Q: The target is the addiction module toxin RelE from Hyphomicrobiales, or possibly one domain of it: MEIHVPKSLQRDGKKAGLTDEDYRTAIRKAERGLIDADLGGGLIKQRIPRDRLSGARGSRAIIFYKRGKLAIFLHLFAKSTKGNLTDSELAEFLEFGRNLDRLTDIELQALGERRGWRKIEL

The starting design is a 73-residue minibinder: MSLALRSLFEAGEMVVDAGDMFGSEEMAEHAGRFYVRQGRRHSLETLQRLAREAENPRIRRIVERAIEEVRRQ

The predicted pose of the binder on its target:
Amino acid sequence: MEIHVPKSLQRDGKKAGLTDEDYRTAIRKAERGLIDADLGGGLIKQRIPRDRLSGARGSRAIIFYKRGKLAIFLHLFAKSTKGNLTDSELAEFLEFGRNLDRLTDIELQALGERRGWRKIEL
Amino acid sequence: MSLALRSLFEAGEMVVDAGDMFGSEEMAEHAGRFYVRQGRRHSLETLQRLAREAENPRIRRIVERAIEEVRRQ
């Protein structure tokens, strides 16, 4: 089970204080069937939990997710937002999810190499 | 530009690169249609910036075609 974080999300995640273990925790929950929202088209919306002393909310993300196979983080919501997409934004993400779903795992790995995705082992 | 739109443009580039790498005209066409929709919905200026900043010539070409398509209407 592999987790892929595109270059721009690596930067956004570091700004938000996210570590590799935070991404792992979010995906471990998904592997157990604990998914915040199933968007269809191979996409899920998931909270990335953080260490909490006061119940501070974690970040939310849009993820291309194939259970037991791989996850690709596509978008990180800012903490100051409700973590919602407009209808048109969702439709576009779903279209790209369908495109990614046509690729084999080998092709997705090659794409990640071309684009500099960070790979995190679960 | 919103963070979600930035993420969508990056997803479009993923699809362009995949089409190039694996010989998929269908993926290139899907990415092109996405760029046309964004030029019409939001800003042609955003597409123009993407074309200027693109390091990948294939991404630049597809975006430039989308700009021409938007301008025809």

How does it sit on the target?

A: All structures and binding effects here are computed predictions, not measurements. The binder's first helix runs from target His75 and Glu89, across Phe93 and Phe96, to Leu111, Arg114 and Arg115. Its second helix lies along target Glu92, Phe96, Asn99 and Arg102.

Q: Suppose Met27→Ser is introduced into the binder. What happens to binding?

A: Probably little change. Met27, on the second helix, rests against target Asn99 and Leu103, while serine only grazes Asn99. That packing appears dispensable in the model, and the starting design remains the running best.

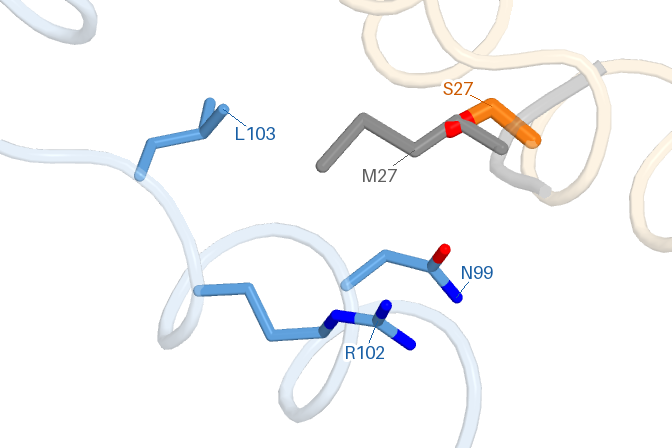
Met27→Ser, with the old side chain gray, the new one orange, and target Asn99, Arg102 and Leu103 blue. Throughout, dashed lines are the polar contacts of just the one model drawn; the text follows the consensus of the predictions, so the two can differ.

Q: Does Ser7→Arg make this a weaker binder?

A: Not weaker, just equivalent in the prediction, so it is not kept. This first-helix position trades a hydrogen bond to target His75 for a salt bridge to Asp12 and contact with Leu9. The gains and losses may cancel.

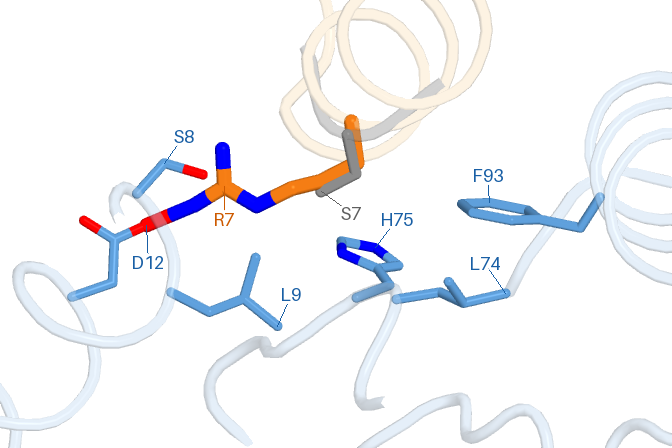
Ser7→Arg beside target Leu9, Asp12, His75 and Phe93.

Q: Does Arg41→Ala tend to improve or spoil binding?

A: It is predicted to do neither, and is set aside. Arg41, on the third helix, forms a salt bridge with target Glu92 that alanine cannot make. Binder Arg37 also pairs with that glutamate, perhaps making Arg41 redundant.

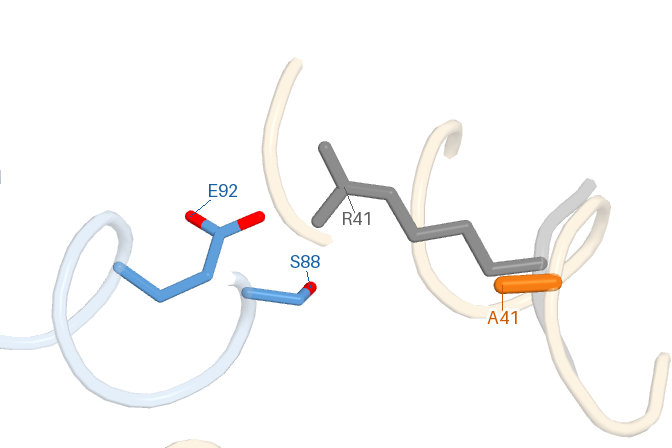
Arg41→Ala near target Ser88 and Glu92.

Q: Would a mutant with Ser7→Asn, Glu26→Tyr and Phe34→Thr bind better or worse than the running best?

A: Far worse, by prediction. Asn7 hydrogen-bonds to target Ser8 and His75, Tyr26 replaces a salt bridge to target Arg102 with packing, and Thr34 keeps target Phe96 but loses Glu92. No single mutation can be blamed from this combination.

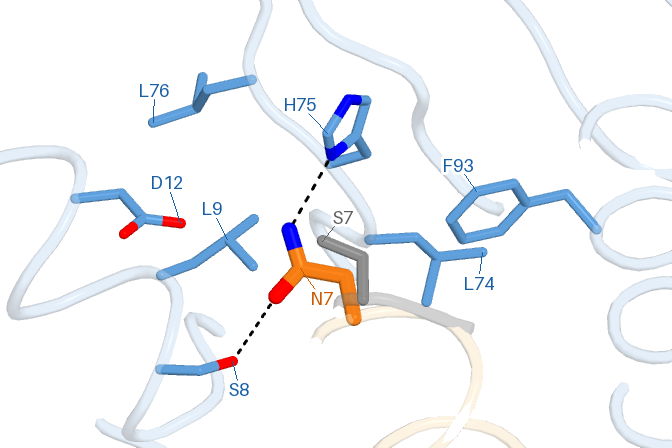
Ser7→Asn beside target Ser8, His75 and Phe93.

Q: So if I introduce Phe34→His alone, does binding go down?

A: Yes, predicted binding drops sharply. Phe34, on the second helix, lies against target Glu92 and Phe96. The smaller, more polar histidine hydrogen-bonds to Glu92 but leaves Phe96, while binder His30 and Gln38 lose their hydrogen bonds to the target. The site seems to prefer a nonpolar ring.

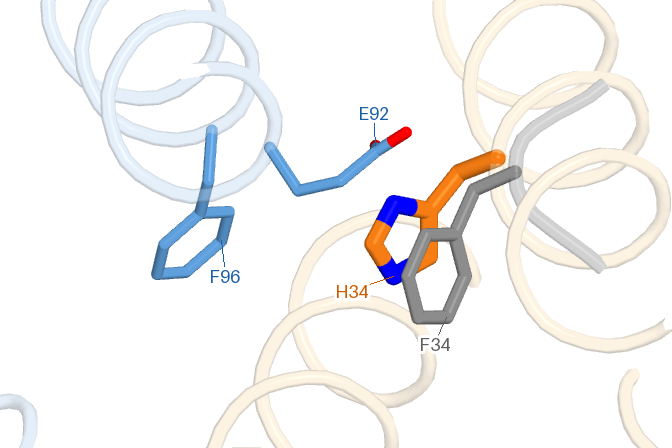
Phe34→His with target Glu92 and Phe96.

Q: Suppose the mutation is Phe22→Trp. What happens?

A: Binding is expected to change little, so Phe22 stays. Both rings, late in the first helix, cover target Leu103 and Glu107. Tryptophan also reaches target Ala110, so there appears to be room for it, without any clear benefit.

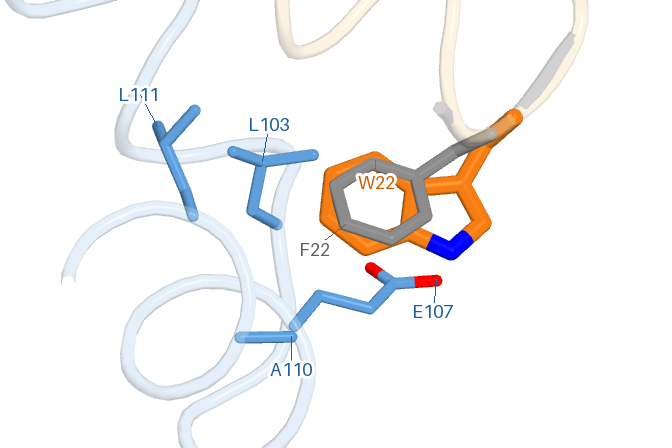
Phe22→Trp near target Leu103, Glu107 and Ala110.

Q: Do Leu8→Tyr, Phe22→Tyr and His30→Trp together make a weaker binder?

A: Yes, a weaker one in the model. Tyr8 loses leucine's contact with target Phe96. Trp30 meets target Glu95 and Phe96 but gives up the hydrogen bond to Asn99. Tyr22 adds a hydrogen bond to the backbone of target Glu107, apparently without compensating.

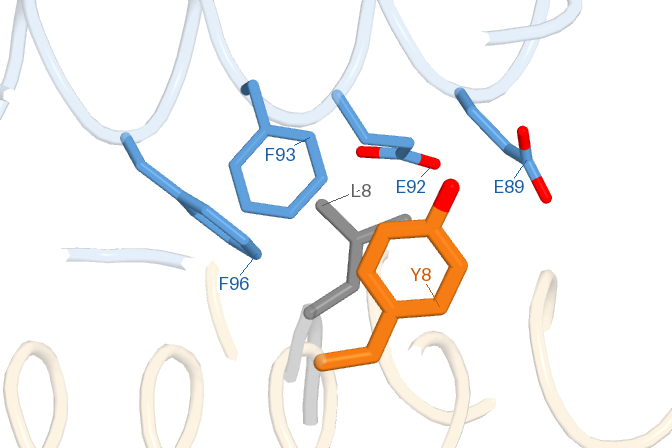
Leu8→Tyr among target Glu89, Glu92, Phe93 and Phe96.

Q: Does Phe34→Met improve binding or spoil it?

A: It is predicted to spoil it badly. Methionine only brushes target Glu92, Phe96 and Asn99, and binder Leu8 also loses its hold on target Phe96. A flexible hydrophobic chain seems a poor substitute for a flat ring.

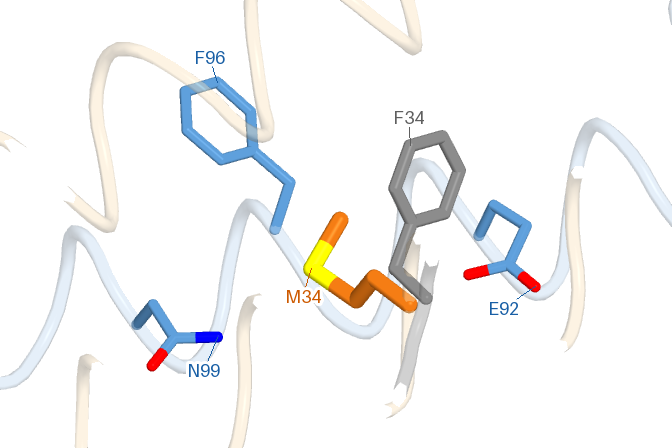
Phe34→Met near target Glu92, Phe96 and Asn99.

Q: Would Ala4→Asp, Glu10→Leu and Phe22→Thr together bind better or worse than the running best?

A: Far worse, as modelled. Asp4 loses alanine's snug fit against target His75 and Glu89, and its charge may be unwelcome near that glutamate. Leu10 cannot keep the hydrogen bond to target Ser8, and Thr22 no longer reaches target Leu103. Any of these first-helix losses could contribute.

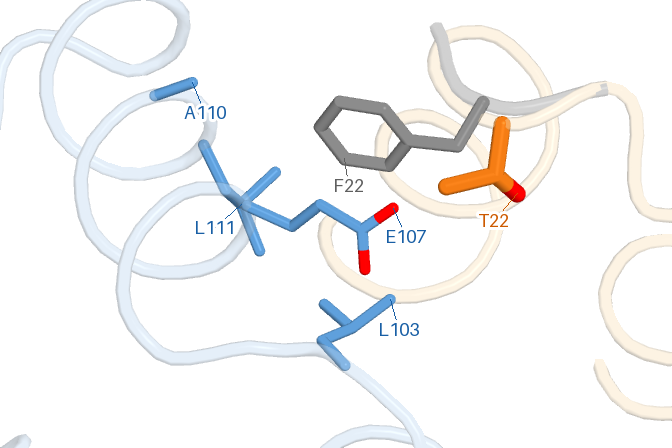
Phe22→Thr beside target Leu103 and Glu107.

Q: If I introduce Glu10→Tyr, Ala18→Met and Arg41→Lys, does binding go down?

A: Yes, it is expected to drop. Tyr10 lies against target Pro6, Ser8 and Arg115, Met18 extends to target Leu100 and Leu103, and Lys41 leaves target Glu92 for Ser88. Meanwhile binder Met14 loses target Pro6, Leu74 and Arg115, suggesting that its bulkier neighbours displace it.

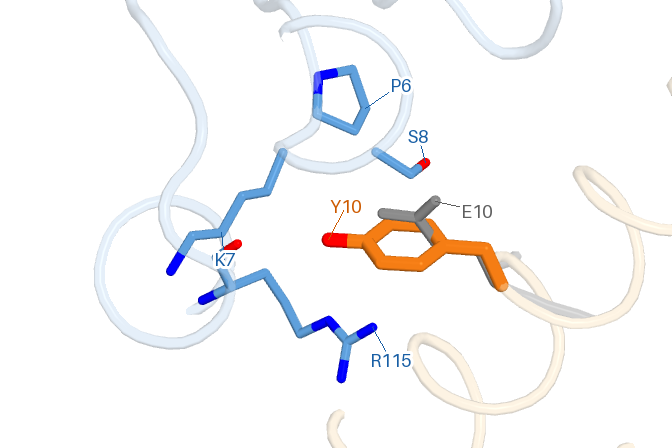
Glu10→Tyr with target Pro6, Ser8 and Arg115.

Q: Suppose Phe34→Ile goes in. What happens to binding?

A: It is predicted to weaken a great deal. Isoleucine still touches target Phe96 but shifts from Glu92 to Glu95. That modest change hardly explains so large a predicted loss, though a branched side chain may fit less well than a ring.

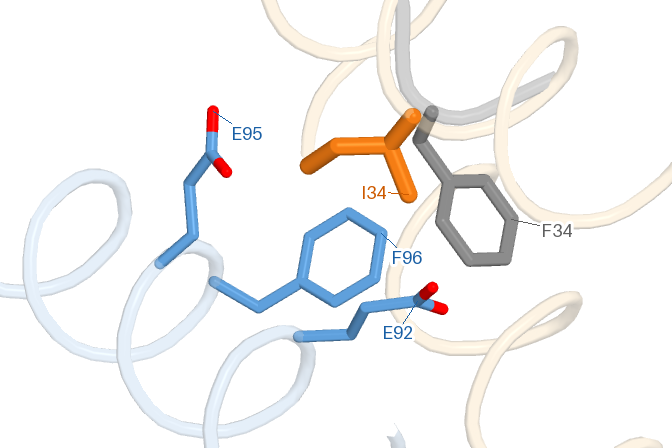
Phe34→Ile beside target Glu92, Glu95 and Phe96.

Q: Does His30→Lys weaken the binder?

A: No, predicted binding is equivalent, and the running best is unchanged. This second-helix position loses its hydrogen bond and packing with target Asn99 and puts a positive charge near target Arg102. The contacts do not explain why that is tolerated.

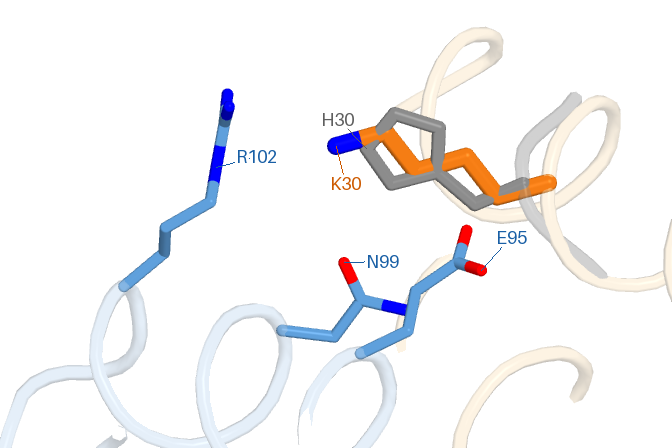
His30→Lys near target Glu95, Asn99 and Arg102.

Q: Does His30→Ser tend to improve or spoil binding?

A: It is predicted to improve it, and this mutant becomes the running best. Serine keeps a hydrogen bond to target Asn99 and adds one to Glu95, which also gains a salt bridge from binder Arg33. The small hydroxyl side chain may leave room for this polar network.

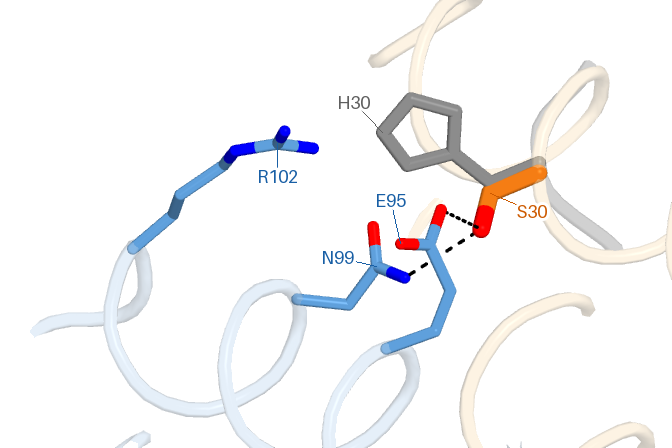
His30→Ser near target Glu95, Asn99 and Arg102.

Q: With Ser30 in place, would a mutant carrying Ala4→Arg, Leu8→Trp and Val15→Ile bind the target more or less tightly than the running best?

A: Far less tightly, by prediction. Arg4 pairs with target Glu89 but approaches the like-charged Lys82. Trp8 loses target Phe96, as Tyr8 does, while Ile15 keeps valine's partners. Repulsion and excess bulk are both plausible causes, but neither is isolated.

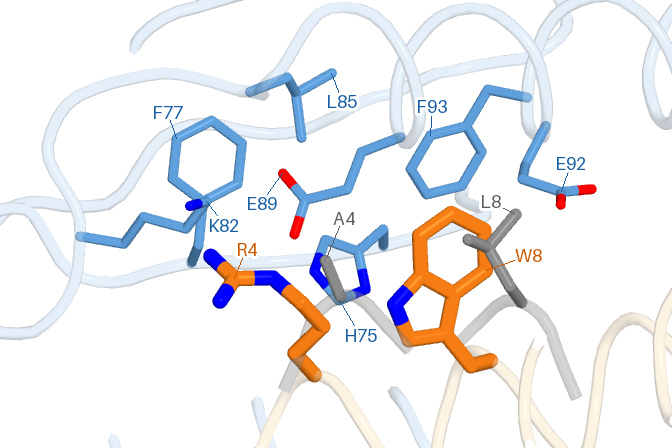
Leu8→Trp and Ala4→Arg with target His75, Lys82, Glu89 and Phe93.

Q: So if I introduce Arg6→Lys, Leu8→Tyr and Phe22→Tyr, does binding go down?

A: Yes, computed binding falls steeply. Arg6 pairs with target Asp12 in the running best, whereas Lys6 sits near the positive target Lys15. Tyr8 loses target Glu92 and Phe96, and Tyr22 bonds to the backbone of target Glu107 but leaves Ala110. A ring at position 8 is again suspect, though never tested alone.

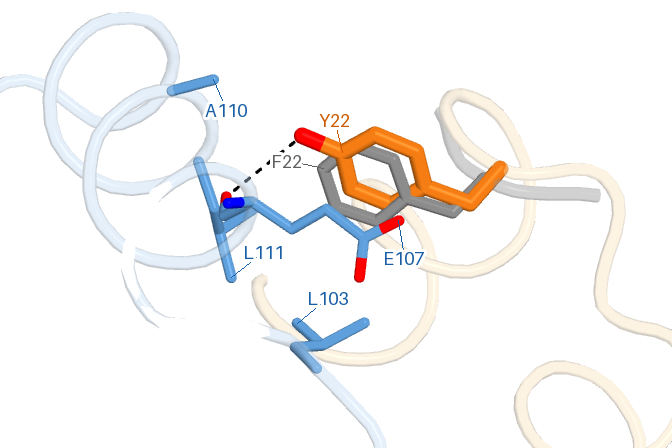
Phe22→Tyr beside target Leu103, Glu107 and Ala110.

Q: Suppose Ser7→Arg is introduced now, alongside Ser30. What happens?

A: Predicted binding improves, giving a new running best. Arginine again gives up the hydrogen bond to target His75 and reaches Leu9 and Asp12, here despite the nearby target Arg11. Binder Arg6 loses its own bridge to that aspartate. The contacts do not show why the same mutation is neutral in the starting design and helpful here.

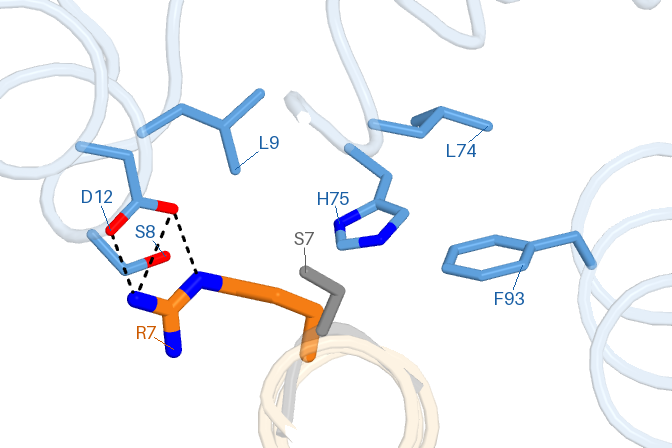
Ser7→Arg with target Ser8, Leu9, Asp12 and His75.

Q: Does Arg7→Asn then make it a weaker binder?

A: Not weaker, just comparable in the model, so Arg7 stays. Asparagine hydrogen-bonds to target Ser8 and His75, while binder Arg6 takes back the salt bridge to target Asp12. The two polar arrangements seem to serve about equally well.

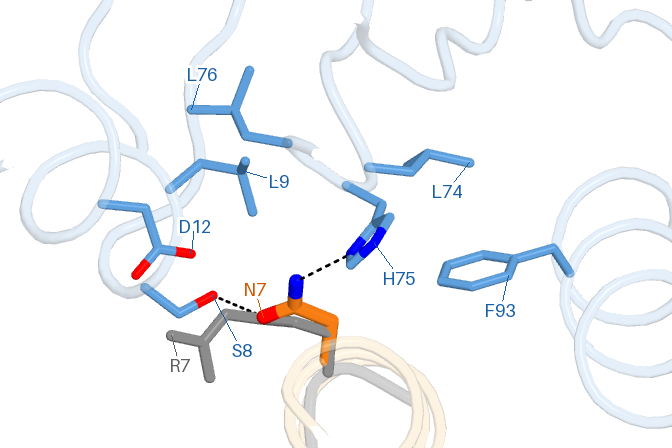
Arg7→Asn with target Ser8, Asp12 and His75.

Q: Do Ala11→Val, Val16→Leu and Asp17→Glu together improve or spoil binding?

A: They are predicted to improve it, and all three join the running best. Val11 adds target Leu74 to alanine's contact with Phe96. The longer Glu17 keeps the salt bridges to target Arg114 and Arg115 and also touches Leu111. Position 16 makes no lasting target contact before or after. Fuller packing along the first helix may be the reason, but the credit cannot be divided.

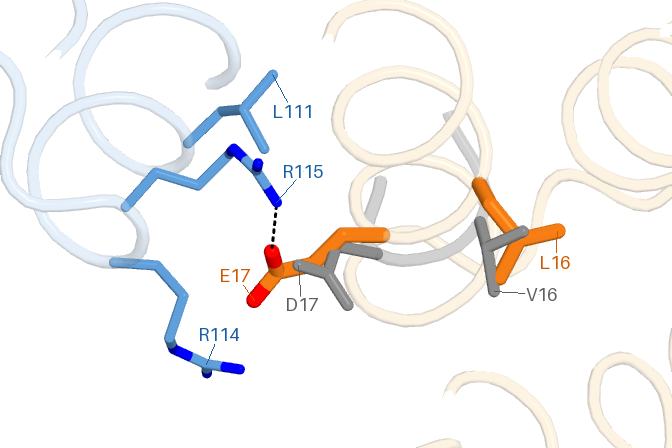
Asp17→Glu and Val16→Leu, shown with target Leu111, Arg114 and Arg115.

Q: Would the Phe34→Val mutant bind better or worse than the running best?

A: Worse, according to the prediction, so Phe34 stays. Valine still touches target Glu92 and Phe96, although binder Ala4 and Leu8 lose target Glu89. The smaller side chain may fill the site less completely and subtly shift the binder.

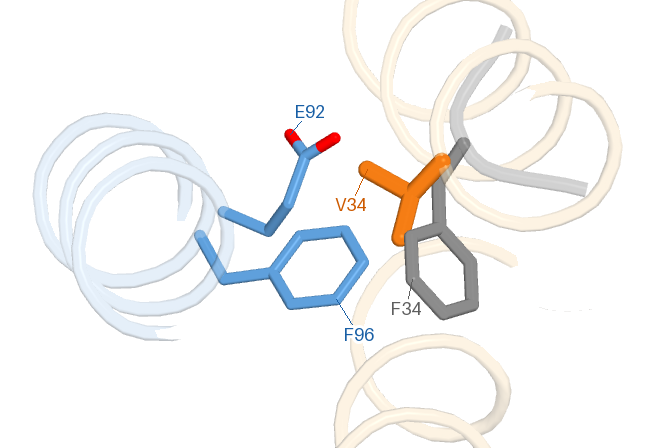
Phe34→Val with target Glu92 and Phe96.

Q: Which design is best overall?

A: The one carrying Ser7→Arg, Ala11→Val, Val16→Leu, Asp17→Glu and His30→Ser. It has a confidently modelled interface and is predicted to bind far better than the start: MSLALRRLFEVGEMVLEAGDMFGSEEMAESAGRFYVRQGRRHSLETLQRLAREAENPRIRRIVERAIEEVRRQ

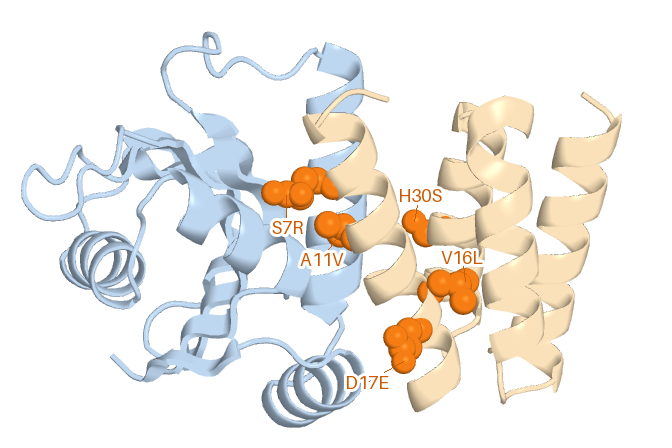
The final complex, with the target pale blue, the binder pale orange, and side chains that differ from the start as orange spheres.

Q: What does this target want from a binder?

A: The predictions favor a closely fitted hydrophobic centre, with binder Leu8, Val11, Val15 and Phe34 around target Phe96. The evidence is clearest for Phe34, since histidine, methionine, isoleucine and valine each lower predicted binding on their own. Binder Met14, Ala18, Met21 and Phe22 continue the nonpolar face, with tryptophan tolerated at 22.

Around that centre, they favor matched polar groups: a small hydrogen-bonding serine at 30 for target Glu95 and Asn99, arginine or asparagine at 7, acidic residues at 13 and 17 for the target's Arg114 and Arg115 patch, and arginines at 33 and 37 for target Glu95 and Glu92. Binder Met27 and Arg41 each appear dispensable.

Above all, the predictions argue against replacing Phe34. Less firmly, because these mutations only appear in combinations, they discourage large aromatics at 8, charged residues at 4, and added bulk on both sides of Met14.